Mutational analysis of a nanobody designed against ribonuclease P protein component 4

The target was ribonuclease P protein component 4 from Methanococcales.

Target sequence: MKLKKKFLEKSKKVAEERINILMNLAEKESNSGKTERSKNYVLLGKKIAMRMRMPYPKEWKRRICKNCGSFLIYGKNARVRTKAKNYPHVVITCLECNSITRIPIKTAKK

Starting nanobody sequence: EVQLVESGGGLVQPGGSLRLSCAASGFRFVFNSMSWVRQAPGKGLEWIGRIDLEDNPKYNPSLKSLVTISRDNSKNTLYLQMNSLRAEDTATYYCARNDSDYSDDIDDLDIWGQGTTVTVSS

Co-folded model of the target and the binder:
């Protein structure tokens, strides 16, 4: 029991490290305009998270367009706005596919 | 615009087979797990199954022997093959996109089609 749990936690840490590597590659390719290569790195990262039955790391989750898979470079291929009407939230618009994501500020961490 | 459009429903005799299709557009199909759900008249939603990012299906255990889920990523189309249909399989069948790739919860389905109706009757 303890050894199996410890092995699982080590495997999830390795998976997070691999996802971080893939996301840095996706960011690099997105900045270089190599959109399809960037999207393929994103897909590989999603497959790792799926296999490990883990949520995608929060630091990357909002950097990926849920709709088209683009790695979002804020101010380049994505627009970010802060809205206060009704409730405080962030509006992220993917300029590759025009999809919109709204994130409540009070639930956003770090 | 994200759309899911089911087709292939209709009237079928007991013991028959039917293949439902779901055409997807407006999102990158390969990036999402996809699900099938049904609702019999006057009943709640029943999860049928999903296909994951690696095309591995998972089924509701009570339906596993009756259904096969597949997809063609080159055509952005999800399929539900149903065999040995019974009157109790009469329902509206929906395809849906999973919001997360690690959860099989029906509440994790963020985009739904309009549904296609299957009627199993003599």
């Amino acid at each position: 029991m303890k050894l199996k749990k410890k092995f699982l936690e080590k495997s999830k840490k390795v998976a997070e490290e691999r996802i971080n590597i893939l996301m840095n590659l996706a960011e690099k390719e997105s900045n270089s305009g190599k959109t399809e290569r960037s999207k393929n790195y994103v897909l590989l990262g999603k497959k790792i998270a799926m296999r490990m039955r883990m949520p995608y790391p929060k630091e990357w989750k909002r950097r990926i367009c849920k709709n088209c898979g683009s790695f979002l470079i804020y101010g380049k291929n994505a627009r970010v706005r802060t809205k206060a009407k009704n409730y405080p939230h962030v509006v992220i618009t993917c300029l590759e596919c025009n999809s919109i994501t709204r994130i409540p500020i009070k639930t956003a961490k770090k | 615009e994200v759309q899911l459009v089911e087709s292939g429903g209709g009237l079928v005799q007991p013991g028959g087979s039917l293949r439902l299709s779901c055409a997807a557009s407006g999102f990158r199909f390969v990036f999402n797990s996809m699900s099938w759900v049904r609702q019999a008249p006057g009943k709640g939603l029943e999860w049928i199954g999903r296909i994951d990012l690696e095309d591995n299906p998972k089924y509701n255990p009570s339906l596993k022997s009756l259904v096969t889920i597949s997809r063609d990523n080159s055509k952005n189309t999800l399929y539900l093959q149903m065999n040995s249909l019974r009157a109790e399989d009469t329902a509206t069948y929906y395809c849906a996109r999973n919001d997360s790739d690690y959860s099989d919860d029906i509440d994790d389905l963020d985009i739904w089609g309009q549904g296609t109706t299957v009627t199993v009757s003599s």

All structures and changes in binding described here were computed, not measured.

With R50Q, predicted binding came out far weaker than for the starting sequence. Binder R50, in CDR2, had lain near the like charge of target R53, so a neutral glutamine might have relieved repulsion. Instead, the variant could not be placed reliably on the target. The contacts did not explain this loss, and R50 was retained.

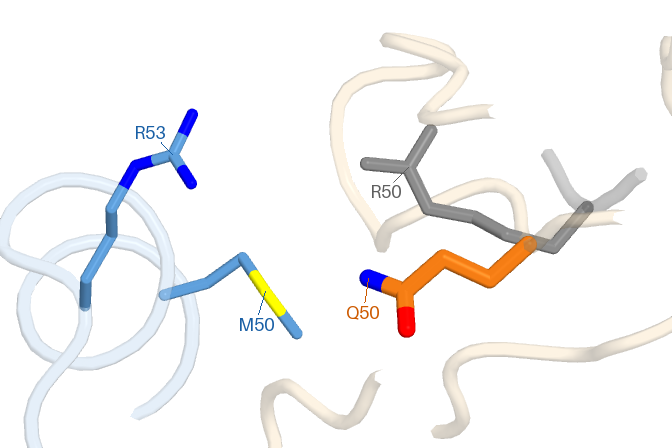
R50Q beside target M50 and R53, with the old side chain gray, the new one orange and target residues blue. Throughout, dashed lines are the polar contacts of just the one model drawn; some don't hold up in repeat predictions, and the text doesn't count them.

E54D was flagged as probably binding more tightly than the starting sequence, and this design became the parent sequence. In CDR2, glutamate had rested against target K47 and M50 and formed a salt bridge with target R51. Aspartate kept the bridge and the M50 contact, while binder R28 gained a hydrogen bond to the backbone of target K39. The shorter acid may have fitted this basic helix better.

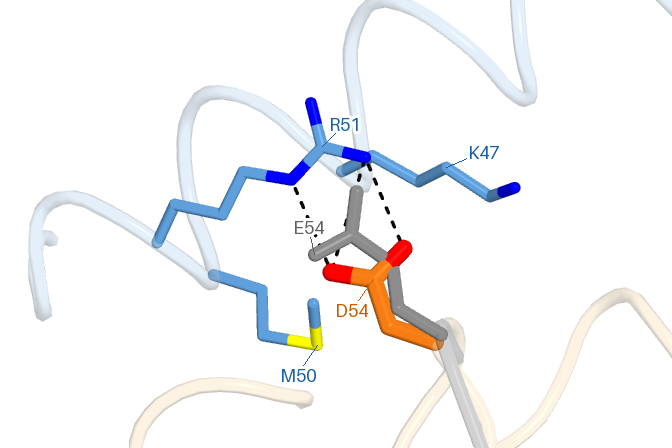
E54D beside target K47, M50 and R51.

The Y102G/D110K variant was predicted to bind worse and was dropped. In CDR3, Y102 had lain against target R53, M54 and P55, whereas glycine only grazed target M50. Binder D110 and D99 both lost their salt bridges to target K66. Either the missing ring or the charge reversal could have been responsible.

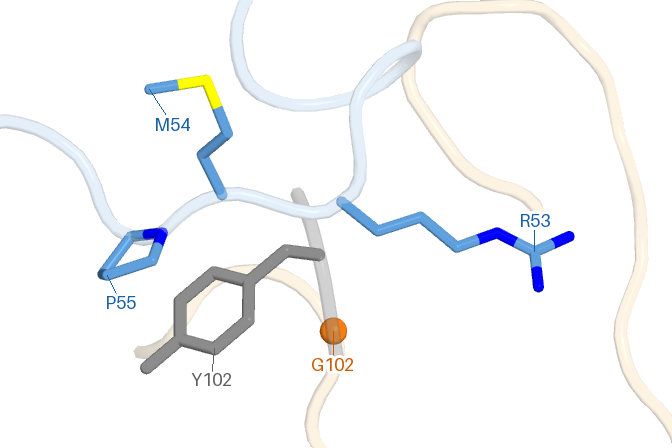
Y102G beside target R53, M54 and P55.

With R28K/D99K, the modelled binder appeared to hold the target about as tightly, and the parent sequence was kept. In CDR1, K28 preserved the backbone hydrogen bond to target N67 and contact with C68, but lost arginine's hydrogen bonds to target K39 and N40. At binder position 99, a backbone hydrogen bond to target K66 replaced the salt bridge, suggesting that this bridge was dispensable.

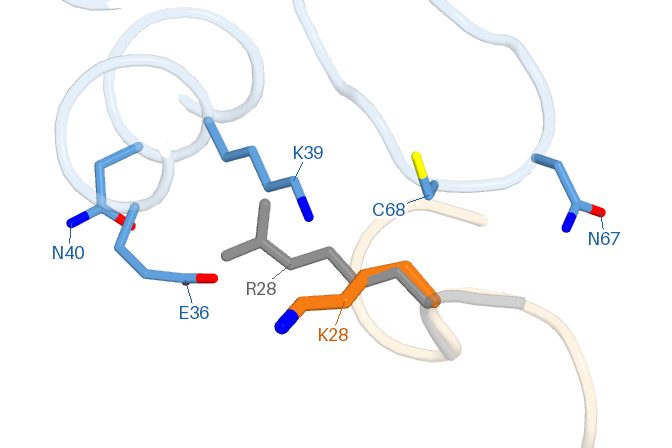
R28K beside target K39, N40, N67 and C68.

There was reason to expect that F31N would make binding neither stronger nor weaker, and it was not carried forward. The CDR1 phenylalanine had touched target V42, L43, K46, I64 and G69, of which asparagine reached only L43. New polar contacts, from binder R28 to target E36 and binder N32 to target K66, may have offset the lost hydrophobic packing.

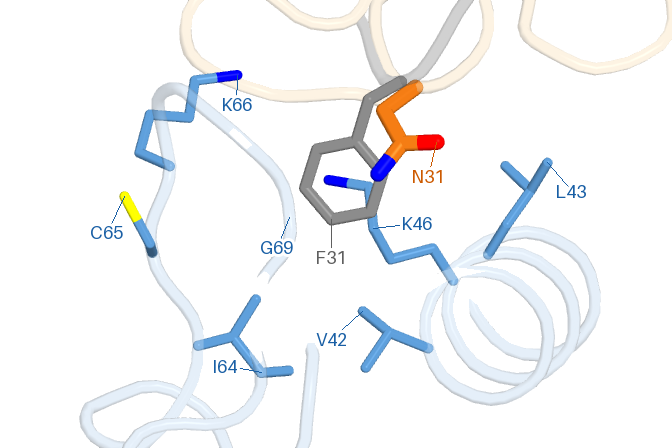
F31N beside target V42, L43, K46, I64 and G69.

With F27L/Y102M in place, recognition of the target was predicted to improve, and this design became the parent sequence. Binder L27 only brushed target N67, where phenylalanine had packed, and M102 settled on target M50 rather than the R53 to P55 loop. In CDR1, F31 gained contacts with target K39 and C68, and N32 hydrogen-bonded to the backbone of target K66, although G26 and R28 lost hydrogen bonds. This rearrangement may have helped, but neither mutation was tested alone.

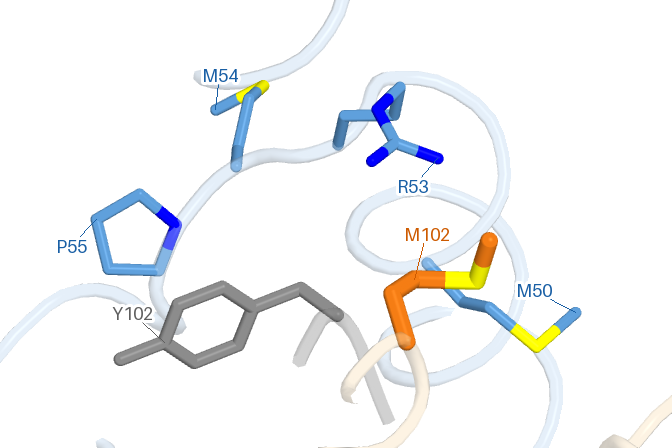
Y102M beside target M50, R53, M54 and P55.

With D52L/R97W, computed binding came out far weaker than for the parent sequence, and no reliable complex emerged. Binder D52 had contacted target M50, while R97 in CDR3 had lain along target K66 and hydrogen-bonded to target N67. Both charged residues became hydrophobic, and their effects could not be separated.

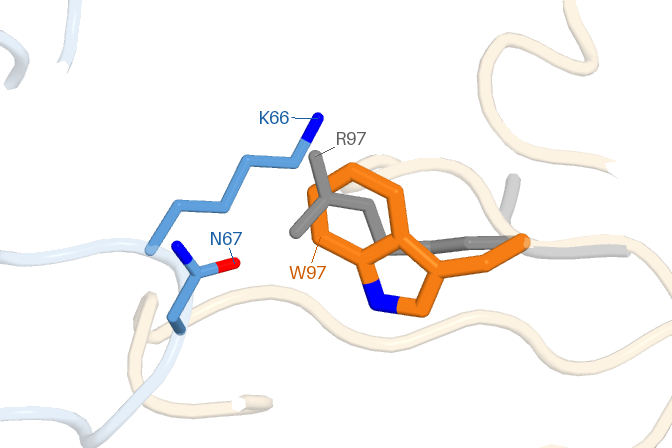
R97W overlaid on the parent pose, beside target K66 and N67.

G26T/L53E was flagged as probably binding much more loosely than the parent sequence. Binder G26 had scarcely reached target N67, but L53 had nestled against target K46, K47 and M50. The variant had no dependable binding mode. Lysine stems and methionine offer a nonpolar surface that may suit leucine better than glutamate, although replacing the flexible glycine could also have disturbed CDR1.

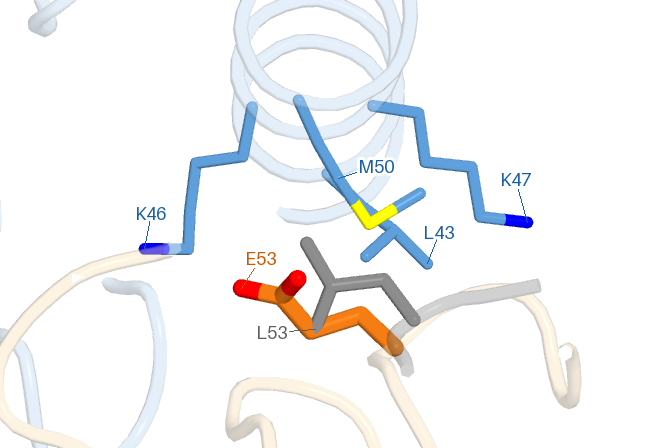
L53E overlaid on the parent pose, beside target K46, K47 and M50.

The R28Q/R97Y variant was dropped, with far worse predicted binding and an uncertain position on the target. Binder R28 had bonded to target N67 only through its backbone, which glutamine could also do. Suspicion therefore fell more on the loss of binder R97 and its contacts with target K66 and N67.

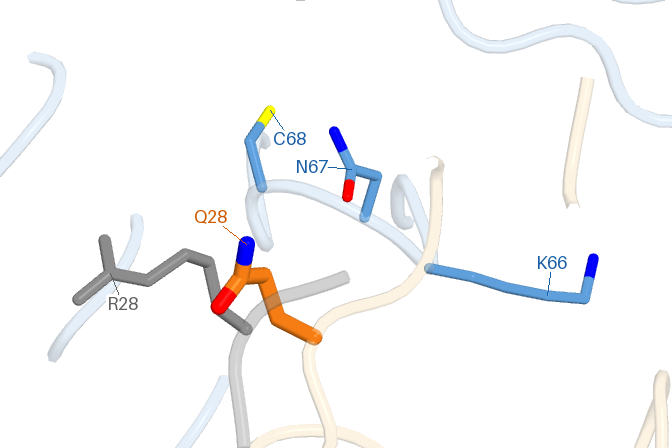
R28Q beside target K66, N67 and C68.

With D99Q/D110Y, the modelled binder appeared to hold the target less tightly. Both CDR3 aspartates had formed salt bridges with target K66, and neither replacement kept a stable target contact. Since losing D99 had been tolerated in R28K/D99K, that lysine may have needed at least one acidic partner.

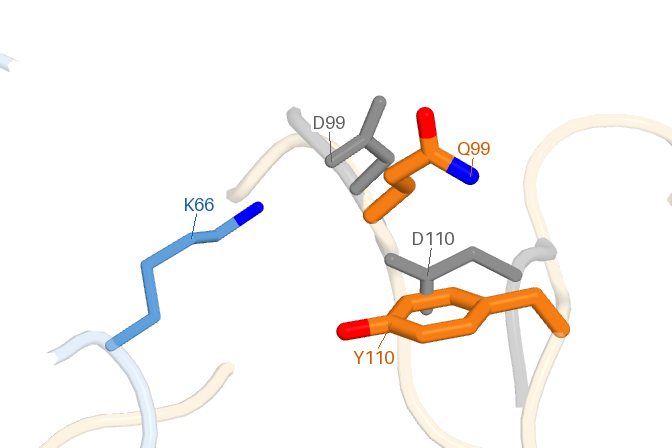
D99Q/D110Y beside target K66.

There was reason to expect that R97T would make binding much weaker. This mutation alone left no convincing complex, showing the importance of binder R97 despite its proximity to the positive charge of target K66. Threonine was presumably too short to lie along that lysine and reach target N67.

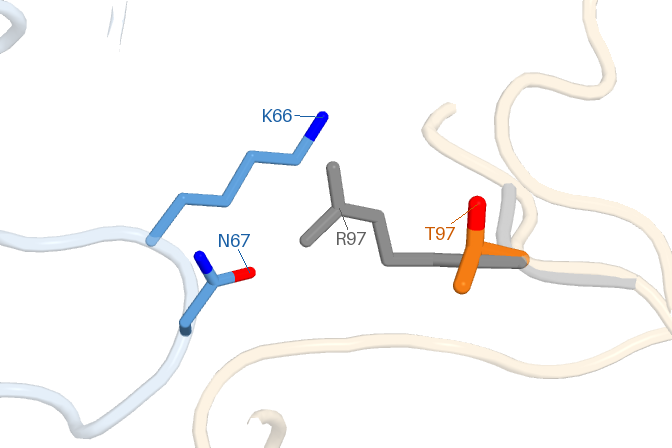
R97T overlaid on the parent pose, beside target K66 and N67.

With N32H/D54E in place, recognition was predicted to deteriorate sharply. Binder H32 kept the hydrogen bond to the target K66 backbone and added contact with target N67, but binder D99 lost its backbone bond to K66. In the parent sequence, D54 by now formed salt bridges with both target K47 and R51; glutamate touched K47 but bridged only R51. This agreed with the earlier preference for aspartate, though the bulkier histidine may have contributed.

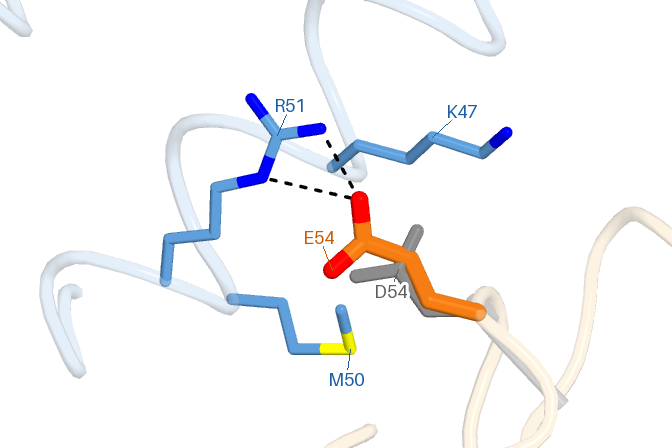
D54E beside target K47, M50 and R51.

With R97V/D101T, predicted binding came out far weaker than for the parent sequence, without a trustworthy pose. Threonine removed the charge by which binder D101 had paired with target K46. Judging from R97T, however, shortening binder position 97 might have been enough to cause the loss.

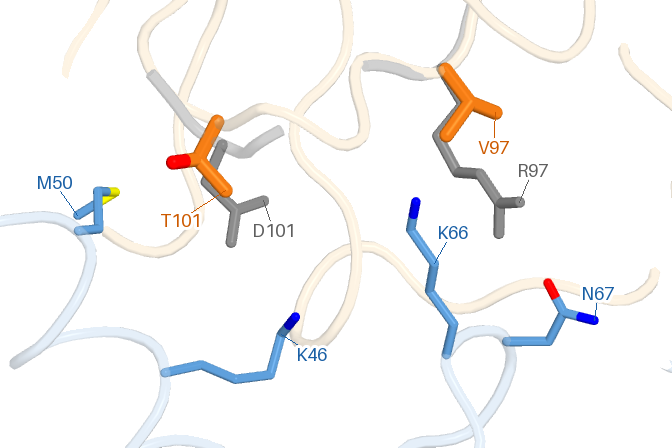
R97V/D101T overlaid on the parent pose, beside target K46, M50, K66 and N67.

D54E/R97W was flagged as probably binding far more loosely, and its placement was unresolved. It lengthened the acid facing target K47 and R51 and removed the arginine bonded to target N67. Single mutations had already favored the parent residue at both positions, so both changes may have counted.

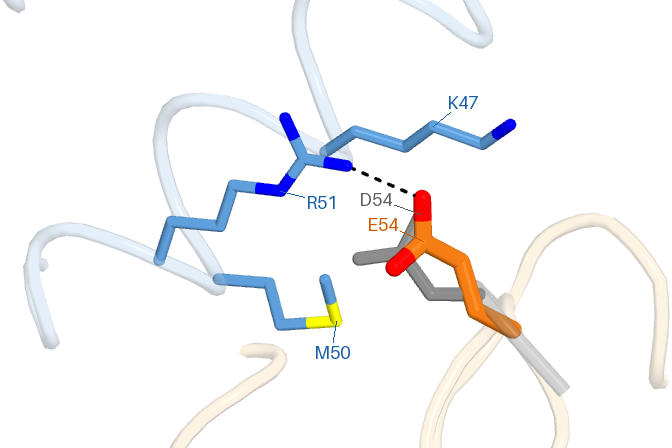
D54E beside target K47, M50 and R51.

The N32E/D54Q variant was predicted to bind far worse and was discarded, having yielded no credible complex. Neutral glutamine could not reproduce the salt bridges from binder D54 to target K47 and R51. Glutamate, longer than asparagine and lacking its amide donor, may also have broken the bond to the target K66 backbone.

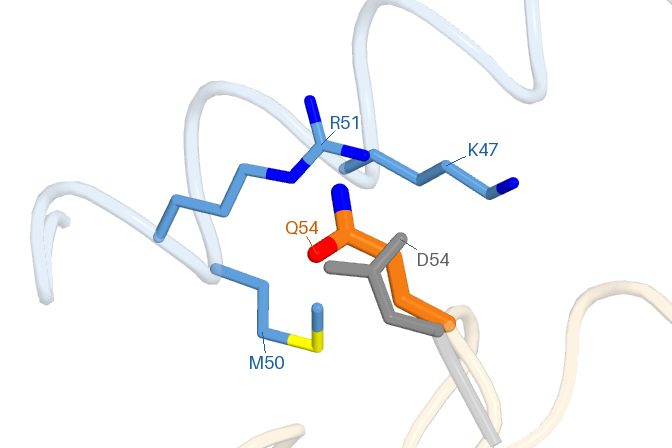
D54Q overlaid on the parent pose, beside target K47, M50 and R51.

With L27Y/D101M, the modelled binder appeared to grip the target less tightly. Binder M101 touched target K46 and M50 but lacked the salt bridge to K46. Binder Y27 leaned on target N67, and CDR1 regained some earlier hydrogen bonds while losing the F31 and N32 contacts acquired with F27L/Y102M. Either the lost charge or the return of an aromatic ring could have mattered.

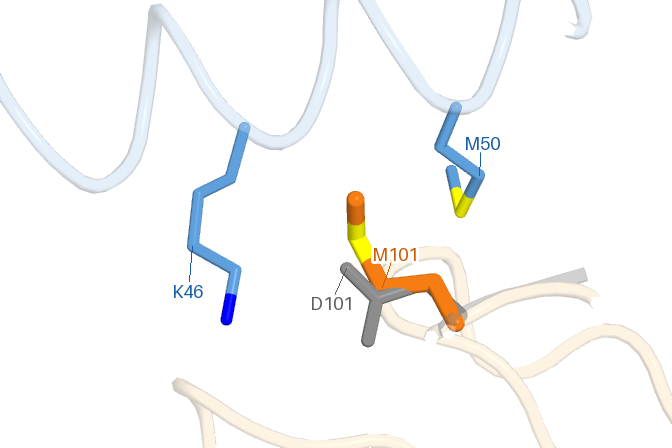
D101M beside target K46 and M50.

There was reason to expect that R28Y/D54W would weaken binding greatly. No well-defined complex was obtained. Tryptophan put a large neutral ring where a small acid had paired with target K47 and R51, a plausible cause, although tyrosine might also have disturbed the backbone bond to target N67.

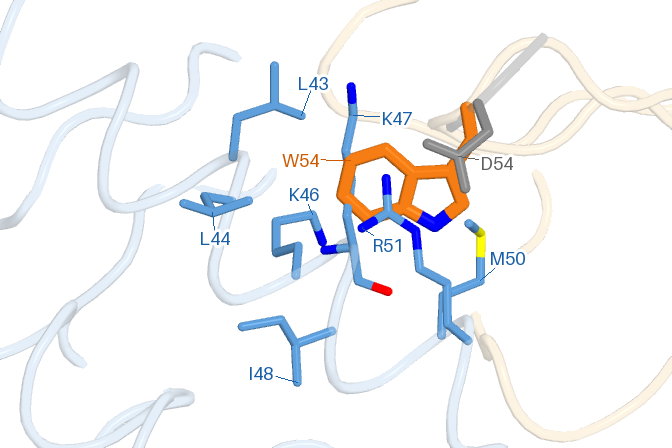
D54W overlaid on the parent pose, beside target K47, M50 and R51.

With L53V/R97I in place, recognition was expected to deteriorate severely, and the binder could not be positioned with confidence. Valine offered less reach toward target K46, K47 and M50, and the isoleucine side chain could not hydrogen-bond to target N67. Because every other design lacking R97 had fared similarly, the effect of L53V remained unknown.

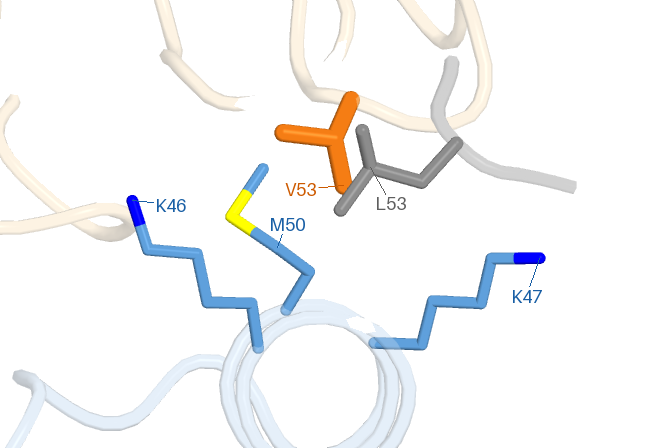
L53V beside target K46, K47 and M50.

With R28K/M102Y, predicted binding came out stronger than for the parent sequence, and both mutations were kept. Binder K28 retained the backbone bond to target N67 and added contact with target C68. The restored Y102 lay against target R53, M54 and P55, whereas methionine had rested on target M50. The broader packing may explain the gain, but neither mutation was isolated.

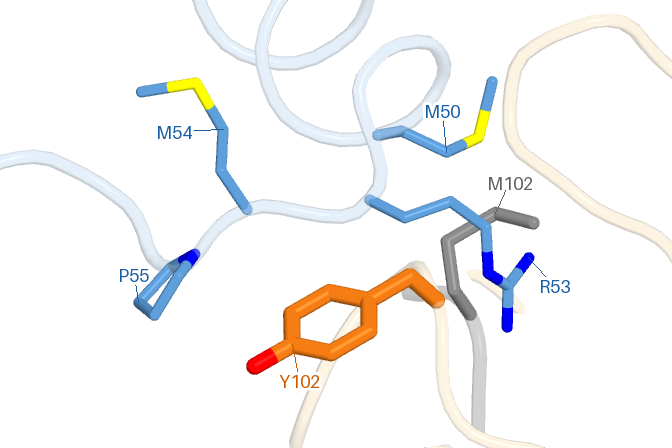
M102Y beside target M50, R53, M54 and P55.

This last design was the best overall. It differed from the start by F27L/R28K/E54D and was predicted to bind far better, with moderate confidence in the modelled interface.

Final sequence: EVQLVESGGGLVQPGGSLRLSCAASGLKFVFNSMSWVRQAPGKGLEWIGRIDLDDNPKYNPSLKSLVTISRDNSKNTLYLQMNSLRAEDTATYYCARNDSDYSDDIDDLDIWGQGTTVTVSS

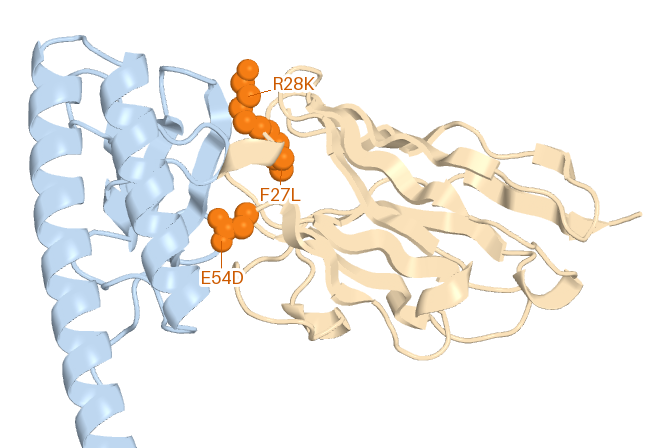
The final complex, with the target pale blue, the binder pale orange and the side chains changed by F27L/R28K/E54D as orange spheres.

Overall, the predictions favored a binder that met this basic target with short acids: D54 for target K47 and R51, D101 for target K46, and D99 and D110 for target K66. Nonpolar packing came from binder L53 against the helix bearing target M50, binder Y102 against the target R53 to P55 loop, and binder F31 near target L43, although positions 31 and 102 tolerated alternatives. Along the target K66 to C68 loop, the favored binder residues were K28, N32 and above all R97, with leucine nearby at position 27. Single mutations supported aspartate at binder position 54 and arginine at 50 and 97; the other preferences rested on paired mutations. The predictions argued against lengthening or neutralizing D54, removing both acids near target K66, or replacing either arginine merely because it lay near a positive charge.